# A minibinder against a bacterial transcriptional regulator

## The starting interface

The starting design is a 71-residue minibinder with four helices, set against a bacterial transcriptional regulator. Everything said here about structure and binding is computed rather than measured.

Target sequence: MGFFSKLFGSKKSESKNEQVEPTHYNDYLIYPEAKQEGGQFRIAGRICKEINGELKTHHFIRSDLLSSRHDAETFMIKKSEMFIDQMGEKMFD

Starting binder: SRYLREFMRFNEHYADPEVVEKARRVVRRNRRRVLRRVKRFVRRYENADLSVDKLRLKAQRFAERLVKELQ

Predicted complex (target, then binder):
């Protein structure tokens, strides 16, 4: 119906979850996948949880750009942990 | 569904907690102005030929500017 609702959960469920060892946090799996944009790296990745036998994925992305992939992925993990604490399973709605 | 409710739900998913709290305060204190700006943003982009990923980033930037300007 509304414009902002179109920006949720439309991503393909075919993401490759097996490439990188995730960080484990409170039954969630955090996959830092910083995206290179020119000479900088965007904070991005996936937060996953198995709910009722189904693997749910939230595509985590922020507007921040950092000069180091390591820093972007470190911050992604920290922000994801905070996001998990605050949002819980609502992130998959 | 209401523009401001959807705007805040979006921020809850795609903005840091600090930005979300500022946005709540800005919406509460500037409801009519924020509504006008959100409606204008939506009208500009609702039929734009852009990917969901690009639209999401534009909405994130919009929210950040709005909060910065009206906080």
């Amino acid at each position: 119906m509304g414009f902002f609702s179109k920006l949720f959960g439309s991503k393909k469920s075919e993401s490759k979850n097996e490439q990188v060892e995730p960080t484990h946090y409170n039954d969630y799996l955090i996959y830092p996948e910083a995206k290179q944009e020119g000479g900088q790296f965007r904070i991005a990745g996936r937060i996953c949880k198995e709910i009722n036998g189904e693997l749910k994925t939230h595509h985590f992305i922020r507007s921040d750009l950092l000069s180091s992939r390591h820093d972007a992925e470190t911050f992604m993990i920290k922000k994801s942990e905070m996001f998990i604490d605050q949002m819980g399973e609502k992130m998959f709605d | 569904s209401r523009y401001l409710r959807e705007f805040m739900r979006f921020n809850e998913h795609y903005a840091d907690p600090e930005v979300v709290e500022k946005a709540r305060r800005v919406v509460r204190r500037n409801r009519r102005r924020v509504l006008r700006r959100v409606k204008r943003f939506v009208r500009r982009y609702e039929n734009a030929d852009l990917s969901v990923d690009k639209l999401r980033l534009k909405a994130q930037r919009f929210a950040e500017r709005l909060v910065k300007e009206l906080q």

Binder helices 1, 3 and 4 gather around a hydrophobic stretch near the target's N-terminus, made of Phe3, Phe4, Leu7 and Phe8. Binder His13 reaches target Phe8, His58, Met87 and Met91, and in the following loop Asp16 forms salt bridges with target Arg62 and Lys79. Helix 4 also runs past target Arg42, Ile61 and Ser63.

Each step makes one or more substitutions in the reference, meaning the best design so far, and is compared with it.

## Helix 4, helix 1 and the adjoining loop

Step 1. R56L in the binder is expected to raise affinity for the target. Arg56, in helix 4, donates a hydrogen bond to the backbone of target Leu7. Leucine gives that up and lies against target Ile61, while binder Gln60 gains contact with target Arg62. A compact nonpolar side chain probably suits these greasy neighbours better than a long charged one. This variant becomes the reference.

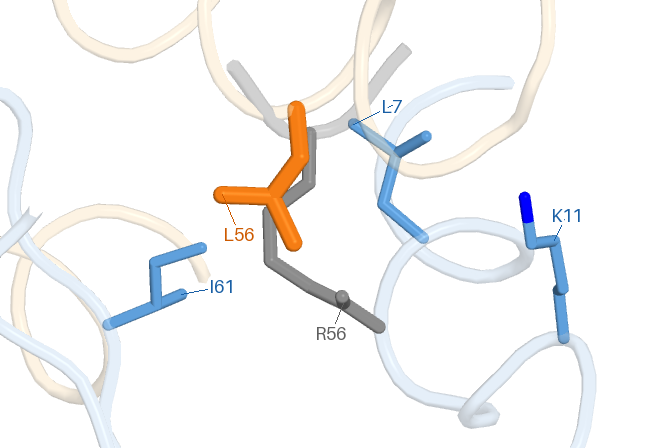
R56L beside target Leu7, Lys11 and Ile61, with the old side chain gray, the new one orange and target residues blue. These views use one predicted model apiece and draw its polar contacts as dashes; the description keeps to bonds found in a majority of the models.

Step 2. Should R9K, A15Q and Q60L be made together, predicted recognition of the target will deteriorate sharply. In the reference, Arg9 rests on target Phe8 and hydrogen-bonds to the backbone of target Asp93, Ala15 grazes target Arg62, and Gln60 hydrogen-bonds to the backbone of target Ile61. The variant cannot be placed reliably on the target, so its contacts are unknown. Leucine cannot make Gln60's hydrogen bond, but no single substitution can be blamed. The reference stands.

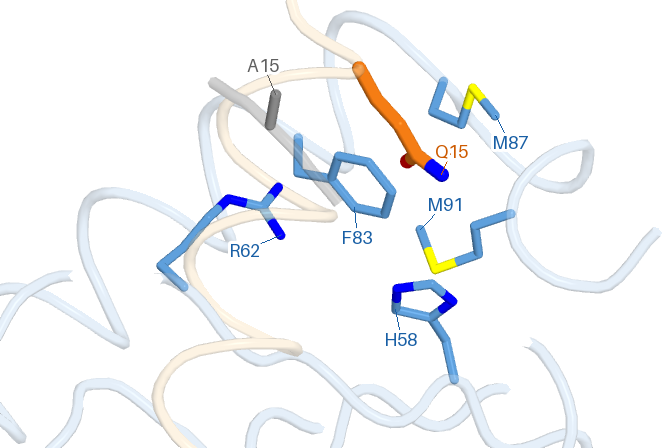
A15Q, laid onto the reference's pose, with target His58, Arg62, Phe83, Met87 and Met91.

Step 3. Predicted binding after E6W, R9K and A15Q: greatly improved. In helix 1, Glu6 touches only target Phe4, whereas Trp6 spreads across Phe3, Phe4 and Phe8. Lys9 stays on target Phe8 without the bond to Asp93, and Gln15 still only skims target Arg62. The packing around target Phe4 rearranges, with binder Arg2 and Tyr3 replacing Phe7, Phe10 and Val38, and binder Tyr14 gains a hydrogen bond to the backbone of target Leu7.

A broad indole ring among phenylalanines is a plausible source of the gain, although this step does not isolate it. R9K and A15Q are tolerated here, which casts suspicion on Q60L in step 2, unless Trp6 masks their cost. All three substitutions are carried forward.

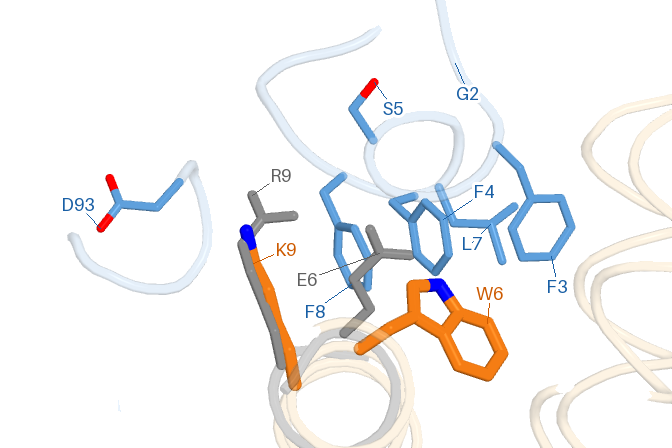
E6W and R9K with target Gly2, Phe3, Phe4, Ser5, Leu7, Phe8 and Asp93.

## The patch around target Arg62 and contacts farther out

Step 4. When it comes to D16N, modelled binding gets much worse. Asp16 pairs with target Arg62 and Lys79, despite the like charge of target Asp64 nearby. Asparagine has nearly the same shape but keeps only a hydrogen bond to Arg62, and binder His13 also loses touch with target Met87. The negative charge therefore seems to be what counts, and Asp16 is retained.

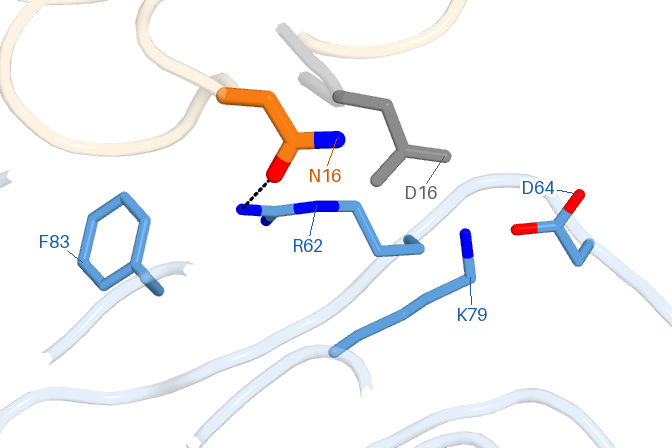
D16N with target Arg62, Asp64, Lys79 and Phe83.

Step 5. Effect on affinity of E46D: essentially none expected. Glu46, in helix 3, leans on target Phe3, and the shorter aspartate hardly reaches it. That contact apparently contributes little, and the reference is unchanged.

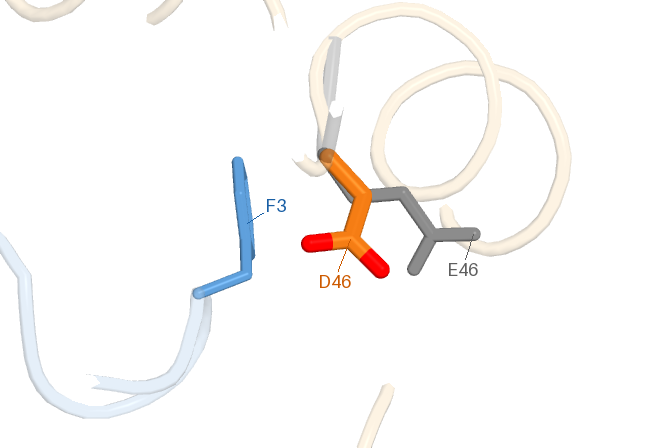
E46D next to target Phe3.

Step 6. H13M is expected to leave affinity about intact. Methionine fits against target Phe8, His58, Met87 and Met91, as histidine does, although the backbone hydrogen bond to target Arg62 is no longer seen. Filling this largely nonpolar pocket may matter more than the imidazole ring itself. With no clear gain, His13 stays.

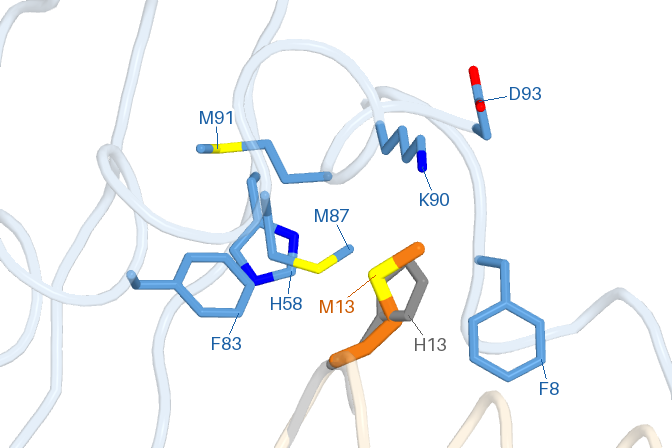
H13M among target Phe8, His58, Phe83, Met87, Lys90, Met91 and Asp93.

Step 7. Should H13N be made, predicted recognition will fall steeply. Asn13 still touches target Phe8 and His58, but loses Met87, Met91 and the backbone bond to Arg62. A new contact between binder Leu56 and target Leu7 does not make up for it. Since methionine manages without that bond, the likelier problem is that asparagine is too short and polar to pack against the target's methionines. It is not adopted.

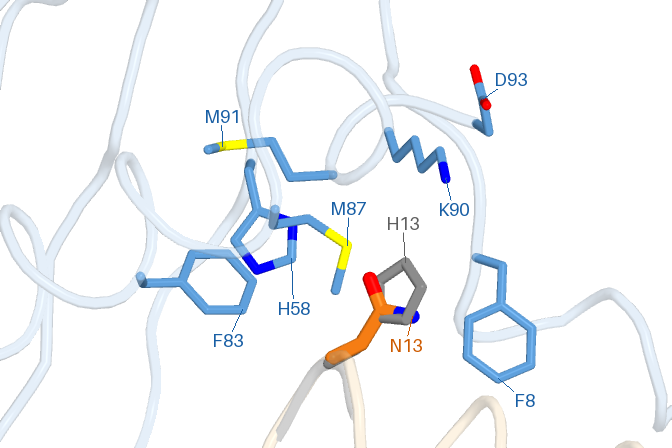
H13N among target Phe8, His58, Phe83, Met87, Lys90, Met91 and Asp93.

Step 8. Computed binding after L57D: strongly reduced. Leu57, in helix 4, lies against target Arg42, and aspartate turns this contact into a salt bridge. That looks attractive, but it may not repay the lost nonpolar packing and the cost of stripping water from a carboxylate. Aspartate is also a poor helix former, and target Glu37 is nearby. The reference keeps Leu57.

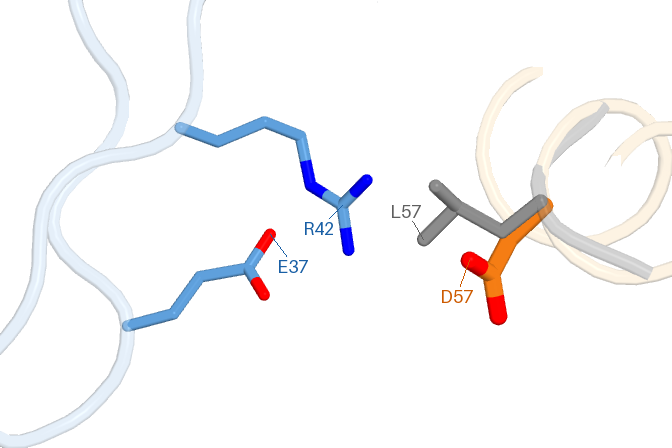
L57D with target Glu37 and Arg42.

## Helices 1 and 3 along the target's surface

Step 9. With V42S, modelled binding gets worse. Val42, in helix 3, sits against target Phe3 and Phe4, and serine touches the same rings. The difference is presumably chemical, since a small hydroxyl group offers aromatic rings less nonpolar surface than valine's methyl groups do. Valine remains.

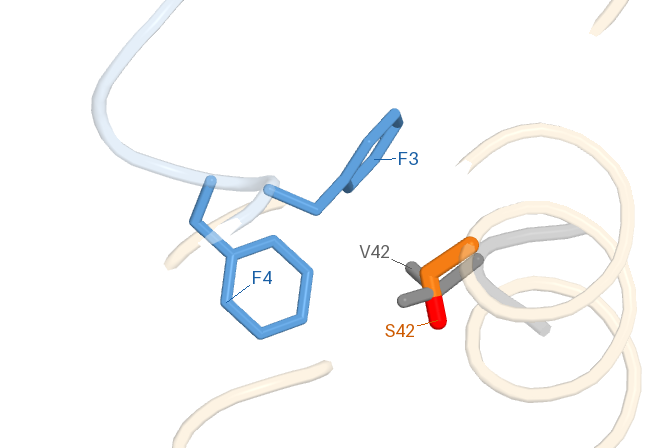
V42S against target Phe3 and Phe4.

Step 10. Predicted effect on affinity of E12N: detrimental. Glu12, in helix 1, only brushes target Phe83 and Met87, and Asn12 brushes Phe83 alone. Such faint contacts do not explain the loss, though asparagine's weaker preference for helices could contribute. The substitution is dropped.

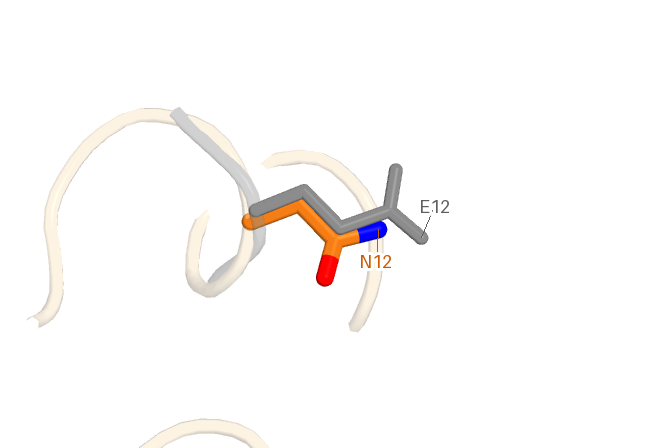
E12N, with no target residue close enough to be drawn.

Step 11. E46K is expected to leave affinity roughly where it is. Lysine rests on target Phe3 much as glutamate does. Together with E46D, this suggests that the position is fairly indifferent to both length and charge. Glu46 stays in the reference.

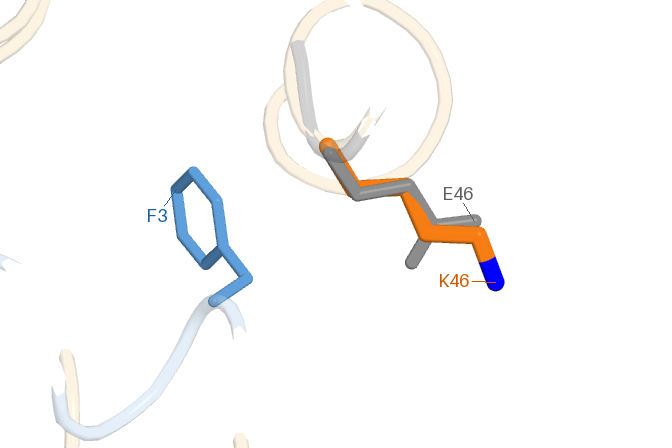
E46K next to target Phe3.

Step 12. Should Y3L, F10S and V42I be combined, predicted recognition will deteriorate badly. Leu3 keeps Tyr3's contact with target Phe4, Ile42 keeps Val42's with Phe3 and Phe4, and binder Leu56 picks up target Leu7. The conspicuous change is at position 10, where phenylalanine covers target Leu7 and Phe8 but serine scarcely reaches Phe8. A gap in the hydrophobic packing is a reasonable explanation, though the other substitutions may share the blame. None is kept.

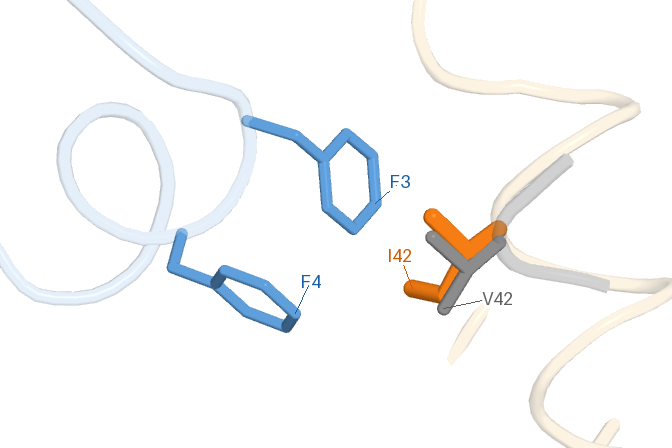
V42I against target Phe3 and Phe4.

Step 13. Predicted binding after Y3H, D16Y and E46R: greatly reduced. No trustworthy arrangement of the complex emerges, so only the former contacts are known: Tyr3 with target Phe4, Asp16 with target Arg62 and Lys79, and Glu46 with target Phe3. Given D16N, removing the charge at position 16 is the leading suspect, but it is not tested alone here. The reference holds.

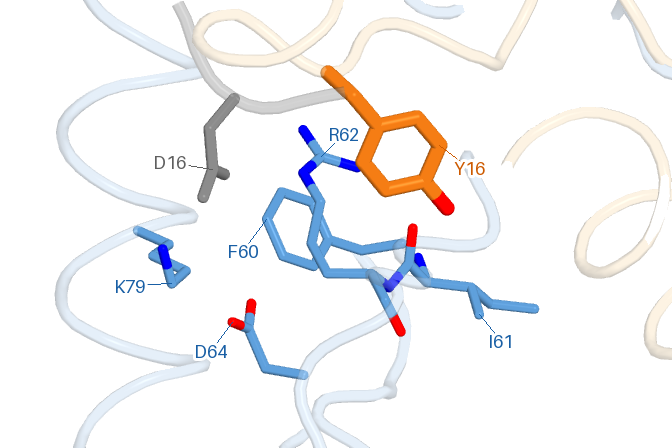
D16Y, laid onto the reference's pose, with target Phe60, Ile61, Arg62, Asp64 and Lys79.

## The hydrophobic cluster and the start of helix 2

Step 14. When it comes to F10M, modelled binding gets better. Methionine contacts target Leu7 and Phe8, just as phenylalanine does, and the visible changes are in binder helix 4. Leu56 gains target Leu7, Arg61 forms a salt bridge with target Glu37, and Gln60 moves its hydrogen bond from the backbone of target Ile61 to Ser63. A flexible nonpolar side chain may let the surfaces settle together more easily than a rigid ring. This variant becomes the reference.

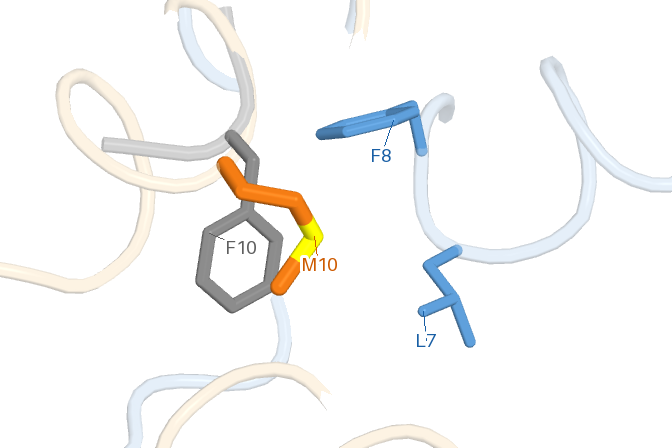
F10M against target Leu7 and Phe8.

Step 15. Expected effect on affinity of R2H, M10F and V42A: strongly detrimental. Each new residue keeps its predecessor's target partners: Phe4 for His2, Leu7 and Phe8 for Phe10, and Phe3 and Phe4 for Ala42. Binder Tyr45 gains target Phe3, while Gln60 loses its bond to target Ser63. Undoing F10M and shrinking Val42 could both hurt, in line with steps 14 and 9, but their shares and that of R2H cannot be separated. All three are discarded.

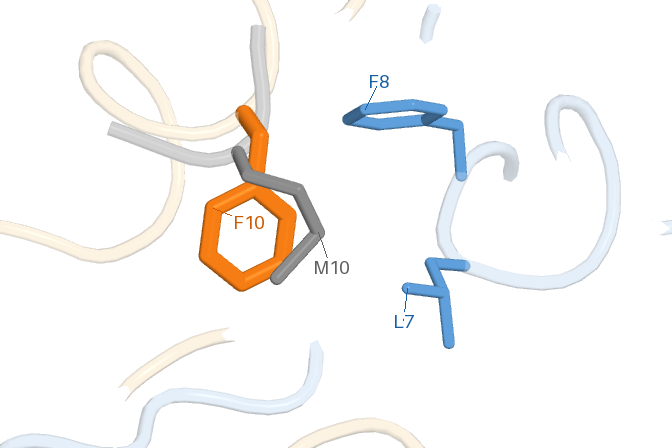
M10F against target Leu7 and Phe8.

Step 16. P17L is expected to make little difference to affinity. Pro17 opens helix 2 and touches target Gln86, as does leucine in its place. Proline's rigid ring seems dispensable, but nothing is gained by replacing it, so it stays.

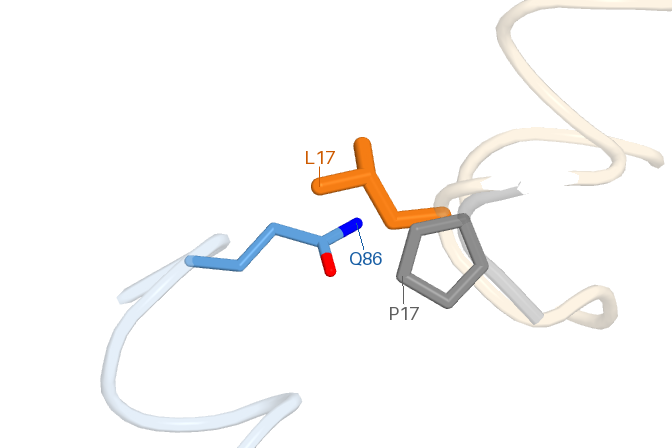
P17L beside target Gln86.

Step 17. Should W6Q be made, predicted recognition will decline sharply. Gln6 touches target Met1 and Phe4, giving up tryptophan's contacts with Phe3 and Phe8. Neighbouring contacts go too, as binder Arg2 and Tyr3 leave target Phe4 and Met10 leaves target Leu7. New hydrogen bonds, from binder Asp53 to target His59 and from Gln60 to the backbone of target Ile61, do not compensate. This lone substitution supports the view that the indole organizes the cluster, and Trp6 is kept.

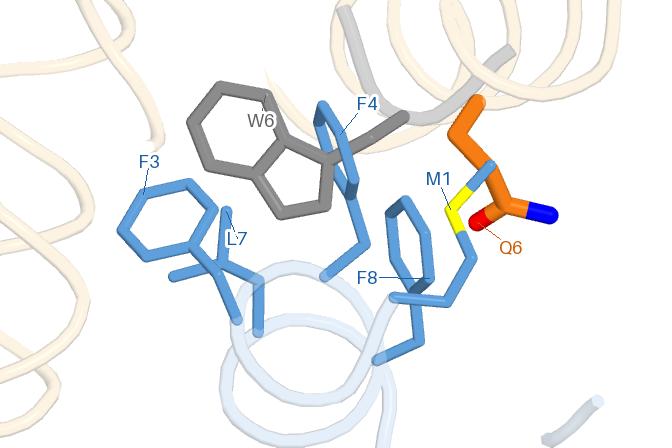
W6Q with target Met1, Phe3, Phe4, Leu7 and Phe8.

Step 18. Computed binding after P17F: about unchanged. Phenylalanine, like proline, touches target Gln86. Elsewhere, binder Met10 loses target Leu7 and Phe8, and His13 loses its backbone bond to target Arg62. Meanwhile Tyr14 packs against target Leu7, Asp53 pairs with target Lys35, and Gln60 bonds to the backbone of target Ile61. These shifts may simply cancel, and the reference keeps Pro17.

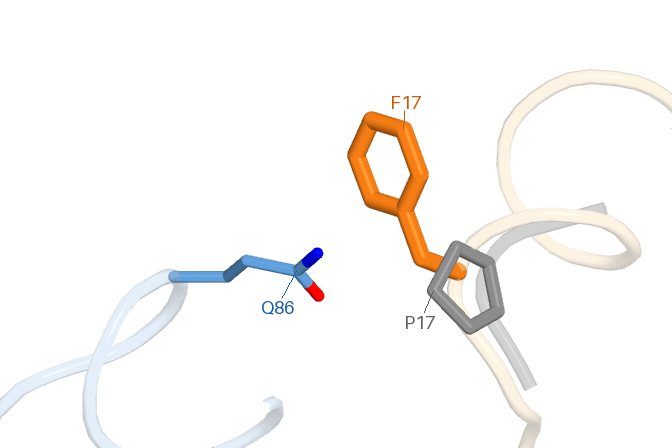
P17F beside target Gln86.

## The resulting complex

The best design overall is the one from step 14, carrying E6W, R9K, F10M, A15Q and R56L. It is predicted to bind far better than the starting design, and its interface is modelled with confidence.

Final binder: SRYLRWFMKMNEHYQDPEVVEKARRVVRRNRRRVLRRVKRFVRRYENADLSVDKLLLKAQRFAERLVKELQ

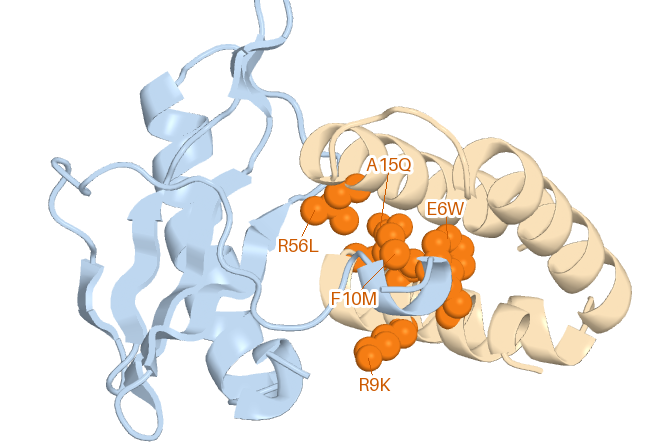
The whole final complex, with the target pale blue, the binder pale orange and side chains that differ from the start shown as orange spheres.

## What the target wants from a binder

The predictions favor close nonpolar packing around target Phe3, Phe4, Leu7 and Phe8. On the binder, that means a large aromatic such as tryptophan at position 6, methionine over phenylalanine at 10, valine over serine at 42, and leucine at 56, where it reaches target Leu7 and Ile61. Position 13 does best with a side chain that extends to target Met87 and Met91, and either histidine or methionine serves.

Charge is favored selectively. Aspartate at binder position 16 pairs with target Arg62 and Lys79, and even its closest neutral counterpart is predicted to cost a great deal. Against target Arg42, however, Leu57 is preferred to a salt bridge. Glu12 is worth keeping for reasons the contacts leave unclear, as is Gln60 on weaker evidence. Positions 17 and 46 accept every single substitution tried and appear to be the freest.

The changes to avoid are neutralizing Asp16 and putting polar side chains that pack less well at positions 6, 13, 42 or 57. In these models, a new hydrogen bond or salt bridge is a poor trade for well-fitted hydrophobic contact.